Designing a nanobody against an acyl carrier protein

A tryptophan, the bulkiest of the amino acids, sits on a helix of the acyl carrier protein from Micromonospora wenchangensis, with greasy and acidic side chains nearby. That protein is our target, and the binder is a 121-residue nanobody. All structures and outcomes here are predicted by a model, and none comes from an experiment.

The target sequence, possibly one domain of the protein: MRDDDGHLGGHHGARAPSRAADRRGRPMTPAEIAALMREVTEVDEIGVDDDFFHAGGKSWDALSLLVILAERSDVKLSLLDVFHTRTPSRLADLIAHRSVTER

The starting nanobody: QVQLVESGGGSVQAGGSLRLSCAASGVTLRNSQIGWFRQAPGKQREFVAAILPNTDSTYYADSVKGRFTITRDNAKNTMYLQMDSLKPEDTAVYYCNARLPLRGGGFEDYWGQGTQVTVSS

Backbone model:
Amino acid sequence: MRDDDGHLGGHHGARAPSRAADRRGRPMTPAEIAALMREVTEVDEIGVDDDFFHAGGKSWDALSLLVILAERSDVKLSLLDVFHTRTPSRLADLIAHRSVTER
Amino acid sequence: QVQLVESGGGSVQAGGSLRLSCAASGVTLRNSQIGWFRQAPGKQREFVAAILPNTDSTYYADSVKGRFTITRDNAKNTMYLQMDSLKPEDTAVYYCNARLPLRGGGFEDYWGQGTQVTVSS
């Protein structure tokens, strides 16, 4: 099982609500995207170069991933983007590229 | 309590149309990932169509694109699947799904009981 217990030290990132909620997130790393993919699929072993669908991800899991990513990035993504990139690394690259070209 | 209730299934001849409804309670569909799935006898359940929360972005399986239309009526908290140009291979039990985010991370899936669609040649 990747990340044996799924925890990294008991931190709770409570956001300060008095600063207007900024839904634009920080850049997503391949490791963060892999962790999201593991969470939405409940598959323990998805590394940064693993194919989301070969690892057991289904289309409805890919849609859940899109929902999370839309809240964390300024970039508009579609299901086709997940189908075309397949892996956390390539999806992270796509997000980074679109962040530069759309601004 | 989340509850999803499908209706509108039935039997039609090939080329016909049906409209499925999924009425929801205990969840606001506008804020949820919602969709339709189907399962034919002896096969795995497959994705049919979805709408993402807070947008009108829709997604379809290749096998139904151009023939099926998913919509959401936020006032009635109901989603629909308009199925046109039906084919015998569309015969299946159709399920609606709502996927809700959990506070601690992850998601919870809710499914209706299903409604049968039968398309005869």

Numbering runs sequentially along each chain and follows no antibody scheme. Edited residues always belong to the binder, and the partners they touch belong to the target. Each trial is compared with the baseline, the best design so far, which changes only when a trial beats it.

At the start, the binder's framework residues F37 and F47 rest on target W60 and L63 respectively, while its three CDR loops reach the surrounding surface.

Problem 1. In CDR1, Q33 lies against target L63 and S64 and hydrogen-bonds to S64 and the W60 backbone. In CDR3, R99 rests on W60, forms a salt bridge with D61 and bonds to S64, while G106 grazes E39. What does Q33L+R99Q+G106E do?

Solution. It comes out far behind in the prediction, with no reliable docked arrangement. Leucine's side chain cannot hydrogen-bond, glutamine lacks arginine's charge, and glutamate brings acid toward acid. Any of these could contribute.

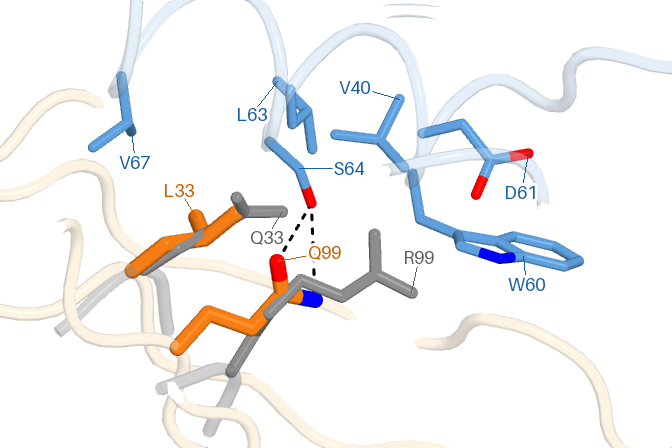
Q33L and R99Q near target W60, D61 and S64, with old side chains gray, new ones orange and target residues blue. Throughout, dashed lines are the polar contacts of just the one model drawn; the text counts only contacts that most of the models share.

Problem 2. Y59 in CDR2 leans on target L63 and L79. F107 in CDR3 covers V40, S64 and I68, and G106 is near E39. How does Y59F+G106D+F107L fare?

Solution. Predicted binding is about the same, though the pose shifts. F59 keeps both leucines, suggesting that the hydroxyl is dispensable. L107 retains only V40, and D106 sits near the like charge of E39. The contacts do not explain why this costs nothing overall.

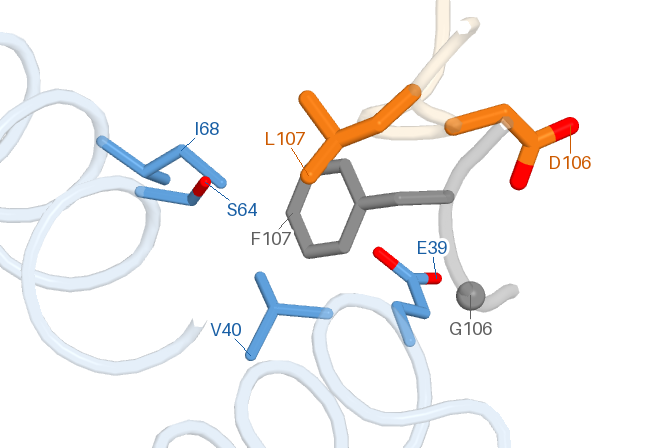
F107L and G106D beside target E39, V40, S64 and I68.

Problem 3. P53 in CDR2 touches target V67, Y59 covers L63 and L79, and G106 brushes E39. What follows from P53S+Y59S+G106S?

Solution. Predicted binding is much weaker, and the model finds no convincing pose. Small, polar serines probably cover the target's greasy side chains poorly.

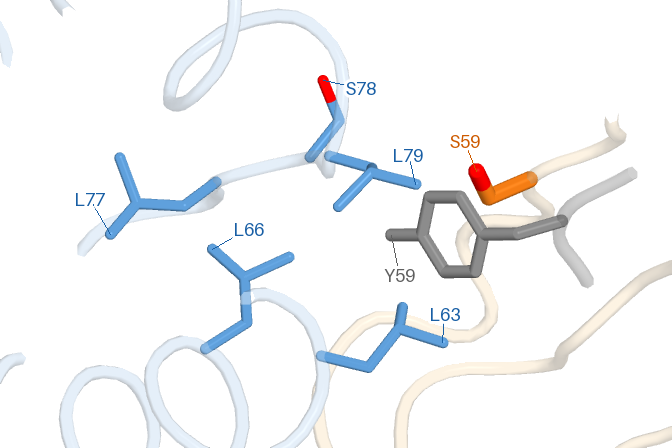
Y59S near target L63, L66 and L79.

Problem 4. Q33 bonds to target W60 and S64, A50 in CDR2 just reaches L63, and F107 lies on V40, S64 and I68. What about Q33E+A50F+F107Y?

Solution. The variant falls far behind, without a dependable predicted complex. Glutamate loses the amide's ability to donate hydrogen bonds, and a ring at 50 may crowd the interface.

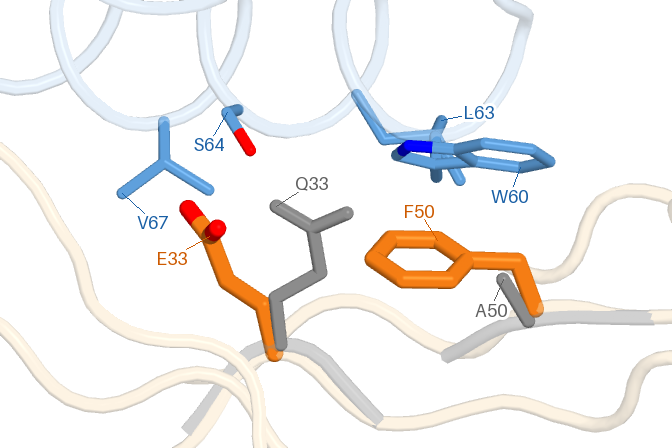
Q33E and A50F, overlaid on the earlier pose, near target W60, L63 and S64.

Problem 5. N54 in CDR2 has no lasting partner, G106 skims target E39, and F107 makes its mostly nonpolar contacts with V40, S64 and I68. Where does N54T+G106R+F107R land?

Solution. It comes out ahead in the prediction and becomes the baseline. R106 forms a salt bridge with target E42. R107 pairs with E42 and D61 and hydrogen-bonds to the V40 backbone, while its own backbone bonds to E42. T54 only brushes V67, A70 and E71. Positive charge plausibly suits this acidic edge, although no edit is tested alone.

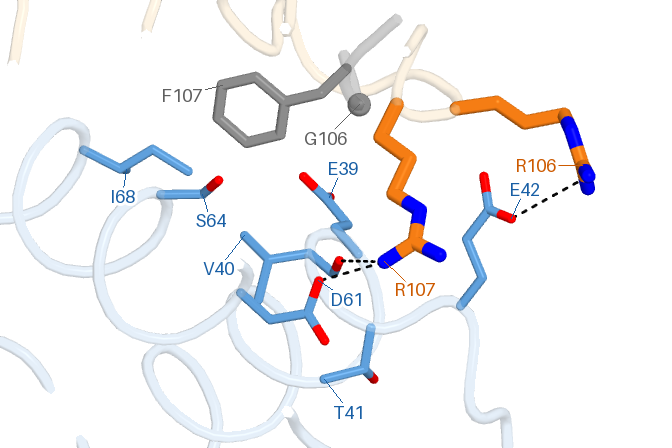
F107R and G106R near target V40, E42 and D61.

Problem 6. Neither R30 in CDR1 nor P101 in CDR3 holds a steady contact, and G104 grazes target E39. What does R30G+P101I+G104S bring?

Solution. Predicted binding is much stronger, and all three edits carry forward. I101 settles on target S64, V67 and I68, G30 stays unengaged, and S104 skims L36 and E39. The backbone of binder R103 gains a bond to R72, and R107 trades its backbone bond with E42 for a bond to the T41 backbone. A branched hydrocarbon covering a greasy stretch of helix is a likely contributor, perhaps helped by a loop freed of proline.

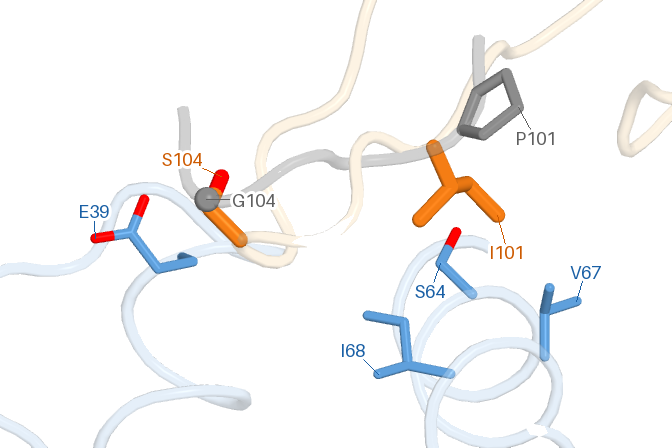
P101I and G104S beside target E39, S64, V67 and I68.

Problem 7. P53 meets target V67, R99 engages W60, D61 and S64, and I101 covers S64, V67 and I68. How does P53D+R99G+I101V compare?

Solution. It trails the baseline badly, and the predicted docking is uncertain. Glycine removes all of arginine's side-chain interactions, aspartate puts charge by a valine, and V101 has less reach.

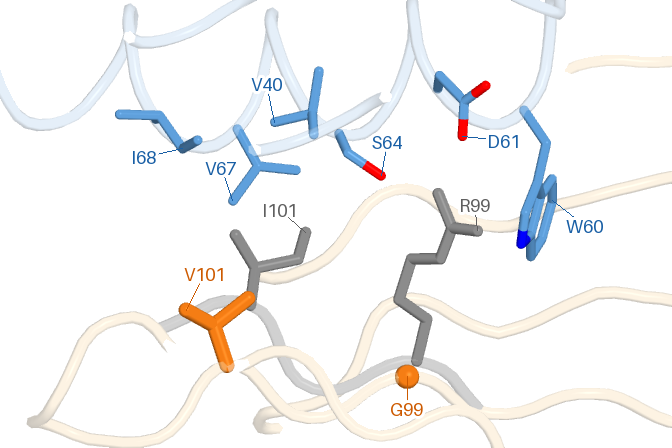
I101V and R99G, overlaid on the earlier pose, near target W60, D61, V67 and I68.

Problem 8. L52 in CDR2 nestles against target L63, L66 and V67, and Y59 against L63 and L79. N97 in CDR3 touches W60 and hydrogen-bonds to it. What happens with L52F+Y59F+N97D?

Solution. Predicted binding is much weaker. Yet each new residue keeps its predecessor's partners, so the contacts offer no explanation. Since Y59F is part of the even result in trial 2, the added bulk at 52 or charge at 97 is more suspect.

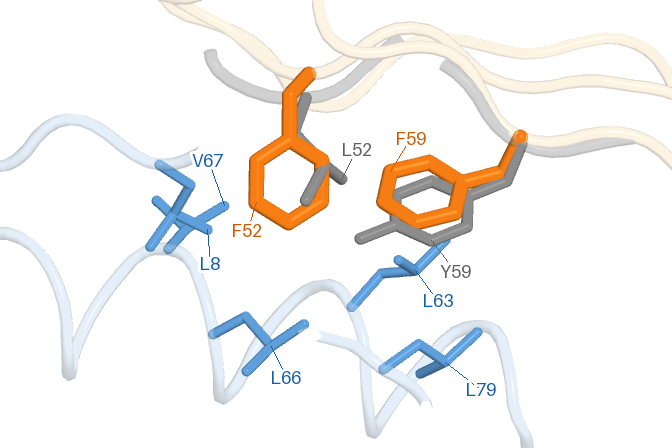
L52F and Y59F near target L63, L66, V67 and L79, with the old binder overlaid on the new pose.

Problem 9. R99 bridges to target D61 while contacting W60 and S64. R107 rests on E42 and bonds to the V40 and T41 backbone, and E108 in CDR3 has no steady partner. What of R99K+R107Y+E108A?

Solution. This comes out far behind, with no trustworthy pose predicted. Lysine keeps the charge but lacks arginine's flat, multi-donor tip, and tyrosine gives up the charge at 107. Either might matter.

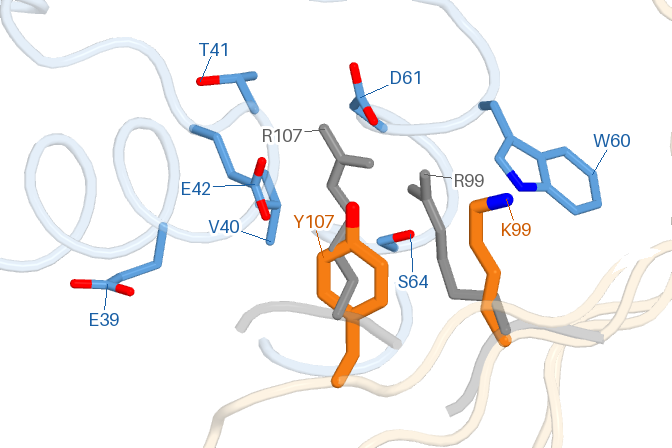
R107Y and R99K, overlaid on the earlier pose, near target E42, W60 and D61.

Problem 10. Q33 lies among target W60, L63 and S64, Y59 covers L63 and L79, and S104 skims L36 and E39. How does Q33G+Y59F+S104R do?

Solution. Predicted binding drops sharply, and the model cannot place the binder with confidence. Losing the glutamine's hydrogen bonds is a plausible cause, though the long arginine at 104 cannot be cleared.

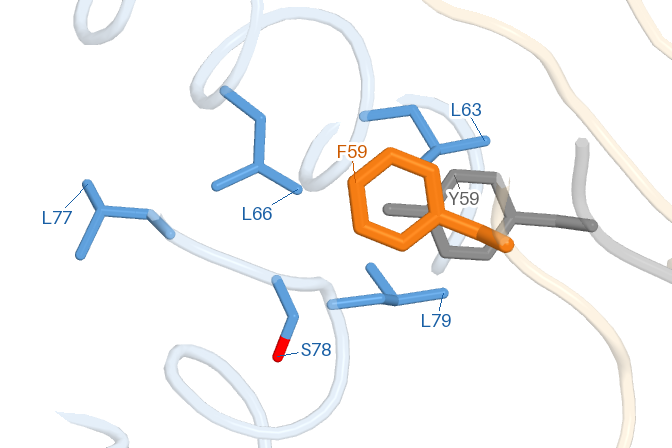
Y59F near target L63, L66 and L79.

Problem 11. A50 now rests on target W60, Y59 on L63 and L79, and S104 lightly meets L36 and E39. What is the effect of A50S+Y59F+S104L?

Solution. The variant comes out behind in the prediction. S50 leaves W60 and merely grazes L63, while F59 keeps its leucines. L104 brushes L36, E39 and R72, and binder R103 loses its bond to R72. A small nonpolar group may suit the tryptophan better, and leucine may disturb the loop.

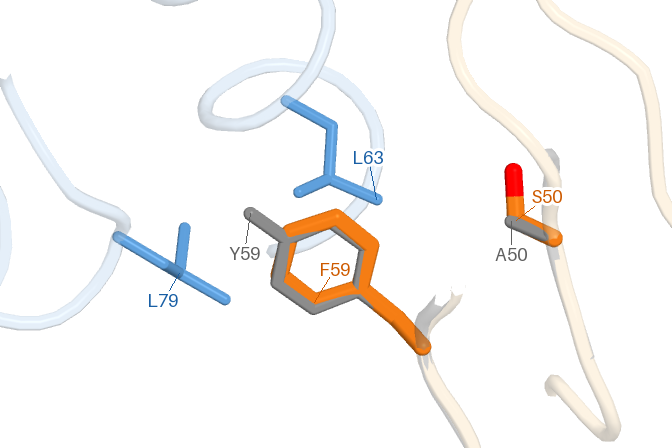
Y59F and A50S near target L63 and L79, with the old binder overlaid on the new pose.

Problem 12. G35, by CDR1, grazes target W60, N97 bonds to that same ring, and Y59 covers L63 and L79. What does G35L+Y59D+N97R give?

Solution. Predicted binding is far weaker, with no settled pose. Larger side chains probably crowd the tryptophan's space, and aspartate is a poor partner for leucines.

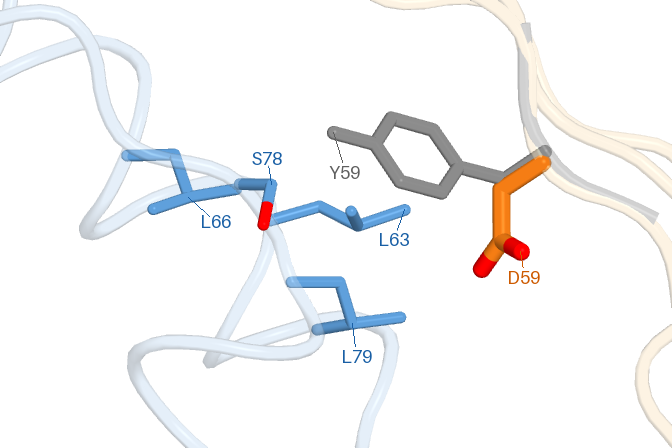
Y59D, overlaid on the earlier pose, near target L63 and L79.

Problem 13. L52 touches target L63, L66 and V67, and P53 touches V67. G105 in CDR3 passes lightly over E39, V40 and I68. How does L52I+P53D+G105F turn out?

Solution. It lands far behind in the prediction. F105 does reach target L36 and I68, but I52 loses L66 and D53 holds nothing. Binder I101 also lets go of V67, and the bonds from R103 to R72 and R107 to T41 vanish. The new ring may gain its contacts by displacing the rest of the loop.

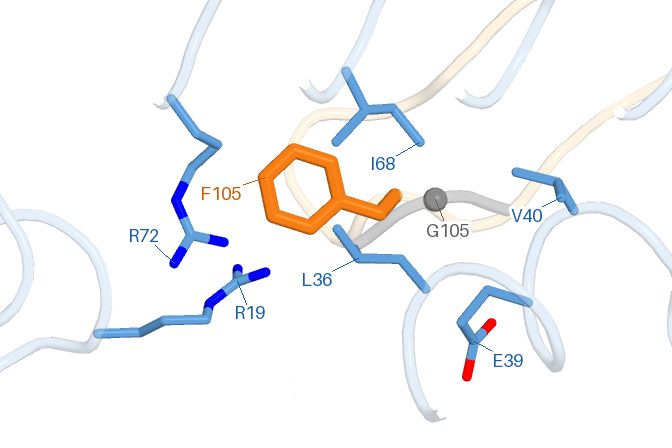
G105F among target L36, V40, I68 and R72.

Problem 14. A50 sits on target W60, while L52 and Y59 together cover L63, L66, V67 and L79. What comes of A50H+L52D+Y59G?

Solution. Predicted binding is much weaker. H50 contacts W60 and L63, but D52 and G59 have no steady partners, and binder R107 loses its bond to T41. Uncovering the target's nonpolar patch is the likely cost.

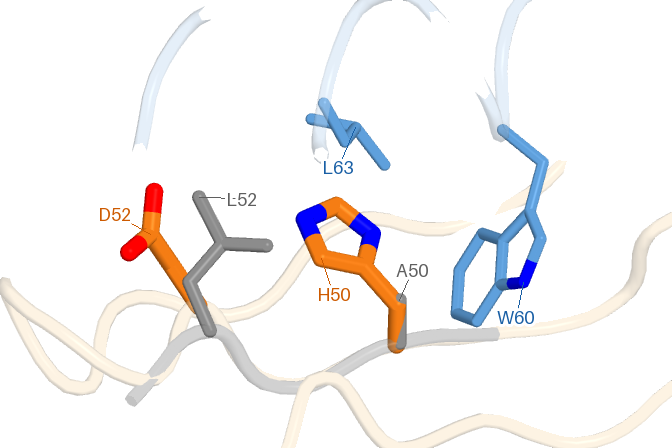
A50H and L52D near target W60 and L63, with the old binder overlaid on the new pose.

Problem 15. G35 and N97 both border target W60, and L52 lies on L63, L66 and V67. What about G35F+L52M+N97Y?

Solution. The prediction puts it far behind and yields no credible pose. Aromatic rings can pair well with tryptophan, but as in trial 12, there may be no room for them.

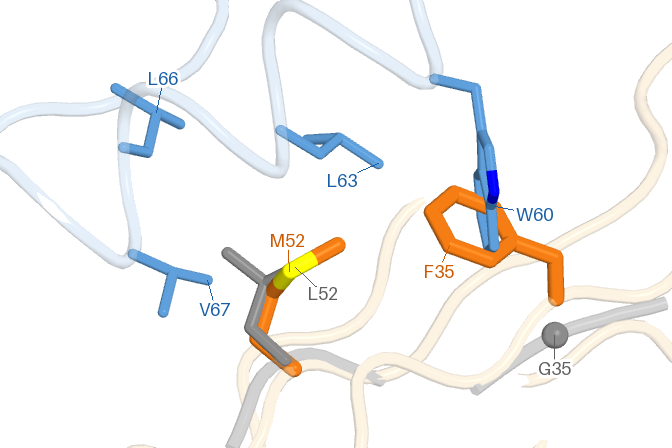
L52M and G35F, overlaid on the earlier pose, near target W60, L63 and V67.

Problem 16. S32 in CDR1, and L102 and E108 in CDR3, all lack steady contact with the target. What does S32Y+L102F+E108A change?

Solution. Predicted binding is stronger, and this becomes the baseline. F102 lies against R2, D3 and D4 in the target's N-terminal tail, Y32 grazes R2, and A108 stays unengaged. Binder L100 now touches R2, I101 forms a backbone-to-backbone bond with it, and R103 meets M1. The hydrogen bonds from N97 to W60 and R107 to T41 are lost. A broad ring may give the tail a surface to settle on, though the edits share the credit and such tails are often flexible.

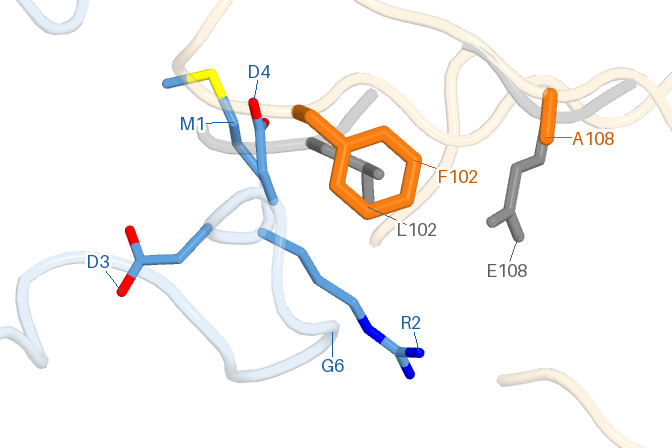
L102F and E108A with target M1, R2, D3 and D4, the old binder overlaid on the new pose.

Problem 17. R99 engages target W60, D61 and S64, F102 supports R2, D3 and D4, and G105 bonds to V40, backbone to backbone. How does R99Y+F102D+G105R fare?

Solution. It comes out far behind, and the predicted placement is unreliable. Tyrosine cannot replace the salt bridge, aspartate would face an acidic tail, and a side chain at 105 may obstruct the close backbone approach.

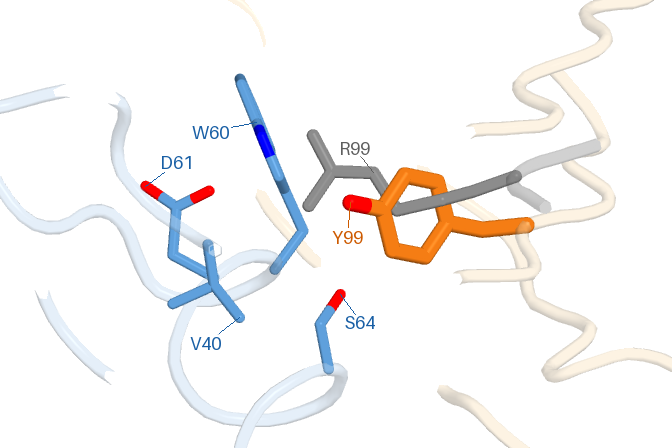
R99Y near target W60, D61 and S64.

Problem 18. Q33 hydrogen-bonds to target W60 and S64, L100 in CDR3 touches R2, and F102 lies along R2, D3 and D4. What follows from Q33F+L100D+F102V?

Solution. Predicted binding is far weaker. F33 still contacts W60, L63 and S64, but without hydrogen bonds. D100 finds no partner, and V102 only brushes I68. Binder I101 loses R2 and V67, and L52 loses L63. Both the central bonding and the hold on the tail appear to suffer.

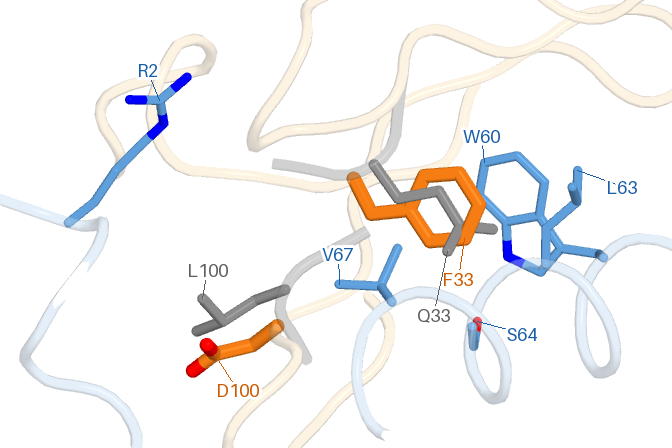
Q33F and L100D near target R2, W60, L63 and S64.

Problem 19. G35 grazes target W60, and L100 touches R2. R103 in CDR3 rests on M1 and G9, forms salt bridges with D3 and E71, and bonds through its backbone to R2 and R72. What does G35A+L100Y+R103H do?

Solution. The variant comes out behind in the prediction. H103 bonds to E71 and R72 but gives up the salt bridges and the tail. Y100 moves to target H7 and L8, and A35 touches nothing steadily. Binder Q33 and A50 no longer lie against W60, and I101 loses its bond to R2. Shorter, mostly neutral histidine probably cannot link the tail and helix as arginine does.

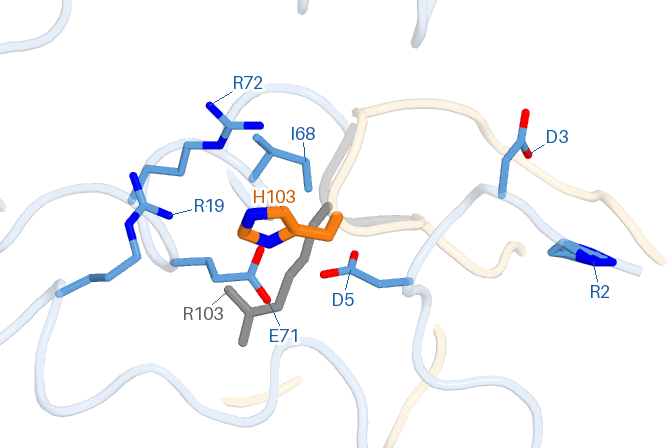
R103H near target R2, D3, E71 and R72.

The best design overall comes from trial 16 and carries R30G+S32Y+N54T+P101I+L102F+G104S+G106R+F107R+E108A. Its predicted binding is much stronger than that of the start, and its interface is modelled with confidence.

Its sequence: QVQLVESGGGSVQAGGSLRLSCAASGVTLGNYQIGWFRQAPGKQREFVAAILPTTDSTYYADSVKGRFTITRDNAKNTMYLQMDSLKPEDTAVYYCNARLIFRSGRRADYWGQGTQVTVSS

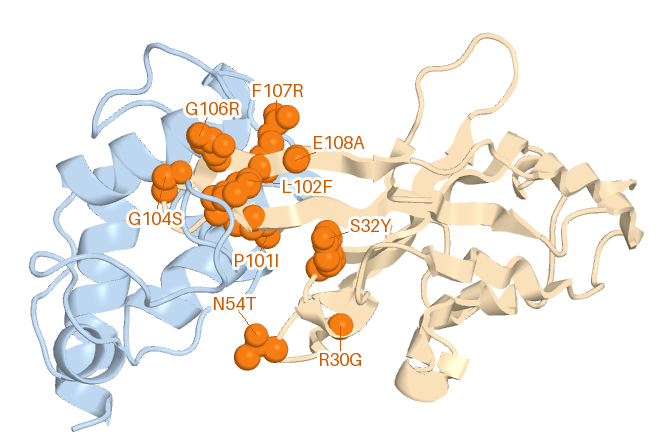
The whole final complex, target pale blue and binder pale orange, with side chains that differ from the start as orange spheres.

What does this target want from a binder? Every trial combines edits, so preferences at single positions are inferences. Around target W60, D61 and S64, the predictions favor glutamine at binder position 33 and arginine at 99; every variant replacing either falls far behind. They also favor a close fit around the tryptophan, provided by F37, F47, A50 and N97, with glycine leaving room at 35.

Over target L63, V67, I68 and L79, the predictions favor nonpolar cover: leucine at binder position 52, proline at 53, an aromatic ring at 59 and isoleucine at 101. For the target's tail, they favor leucine at 100 and phenylalanine at 102. Arginines suit the acidic edges, with binder 103 facing D3 and E71 and binder 107 facing E42. Small residues fit between them, S104 bonding to target D4 and G105 to the V40 backbone.

The changes to avoid, by these predictions, are acids or very small residues on the greasy patch, extra bulk beside the tryptophan or at binder 104 and 105, and removal of the arginines that meet the target's acids.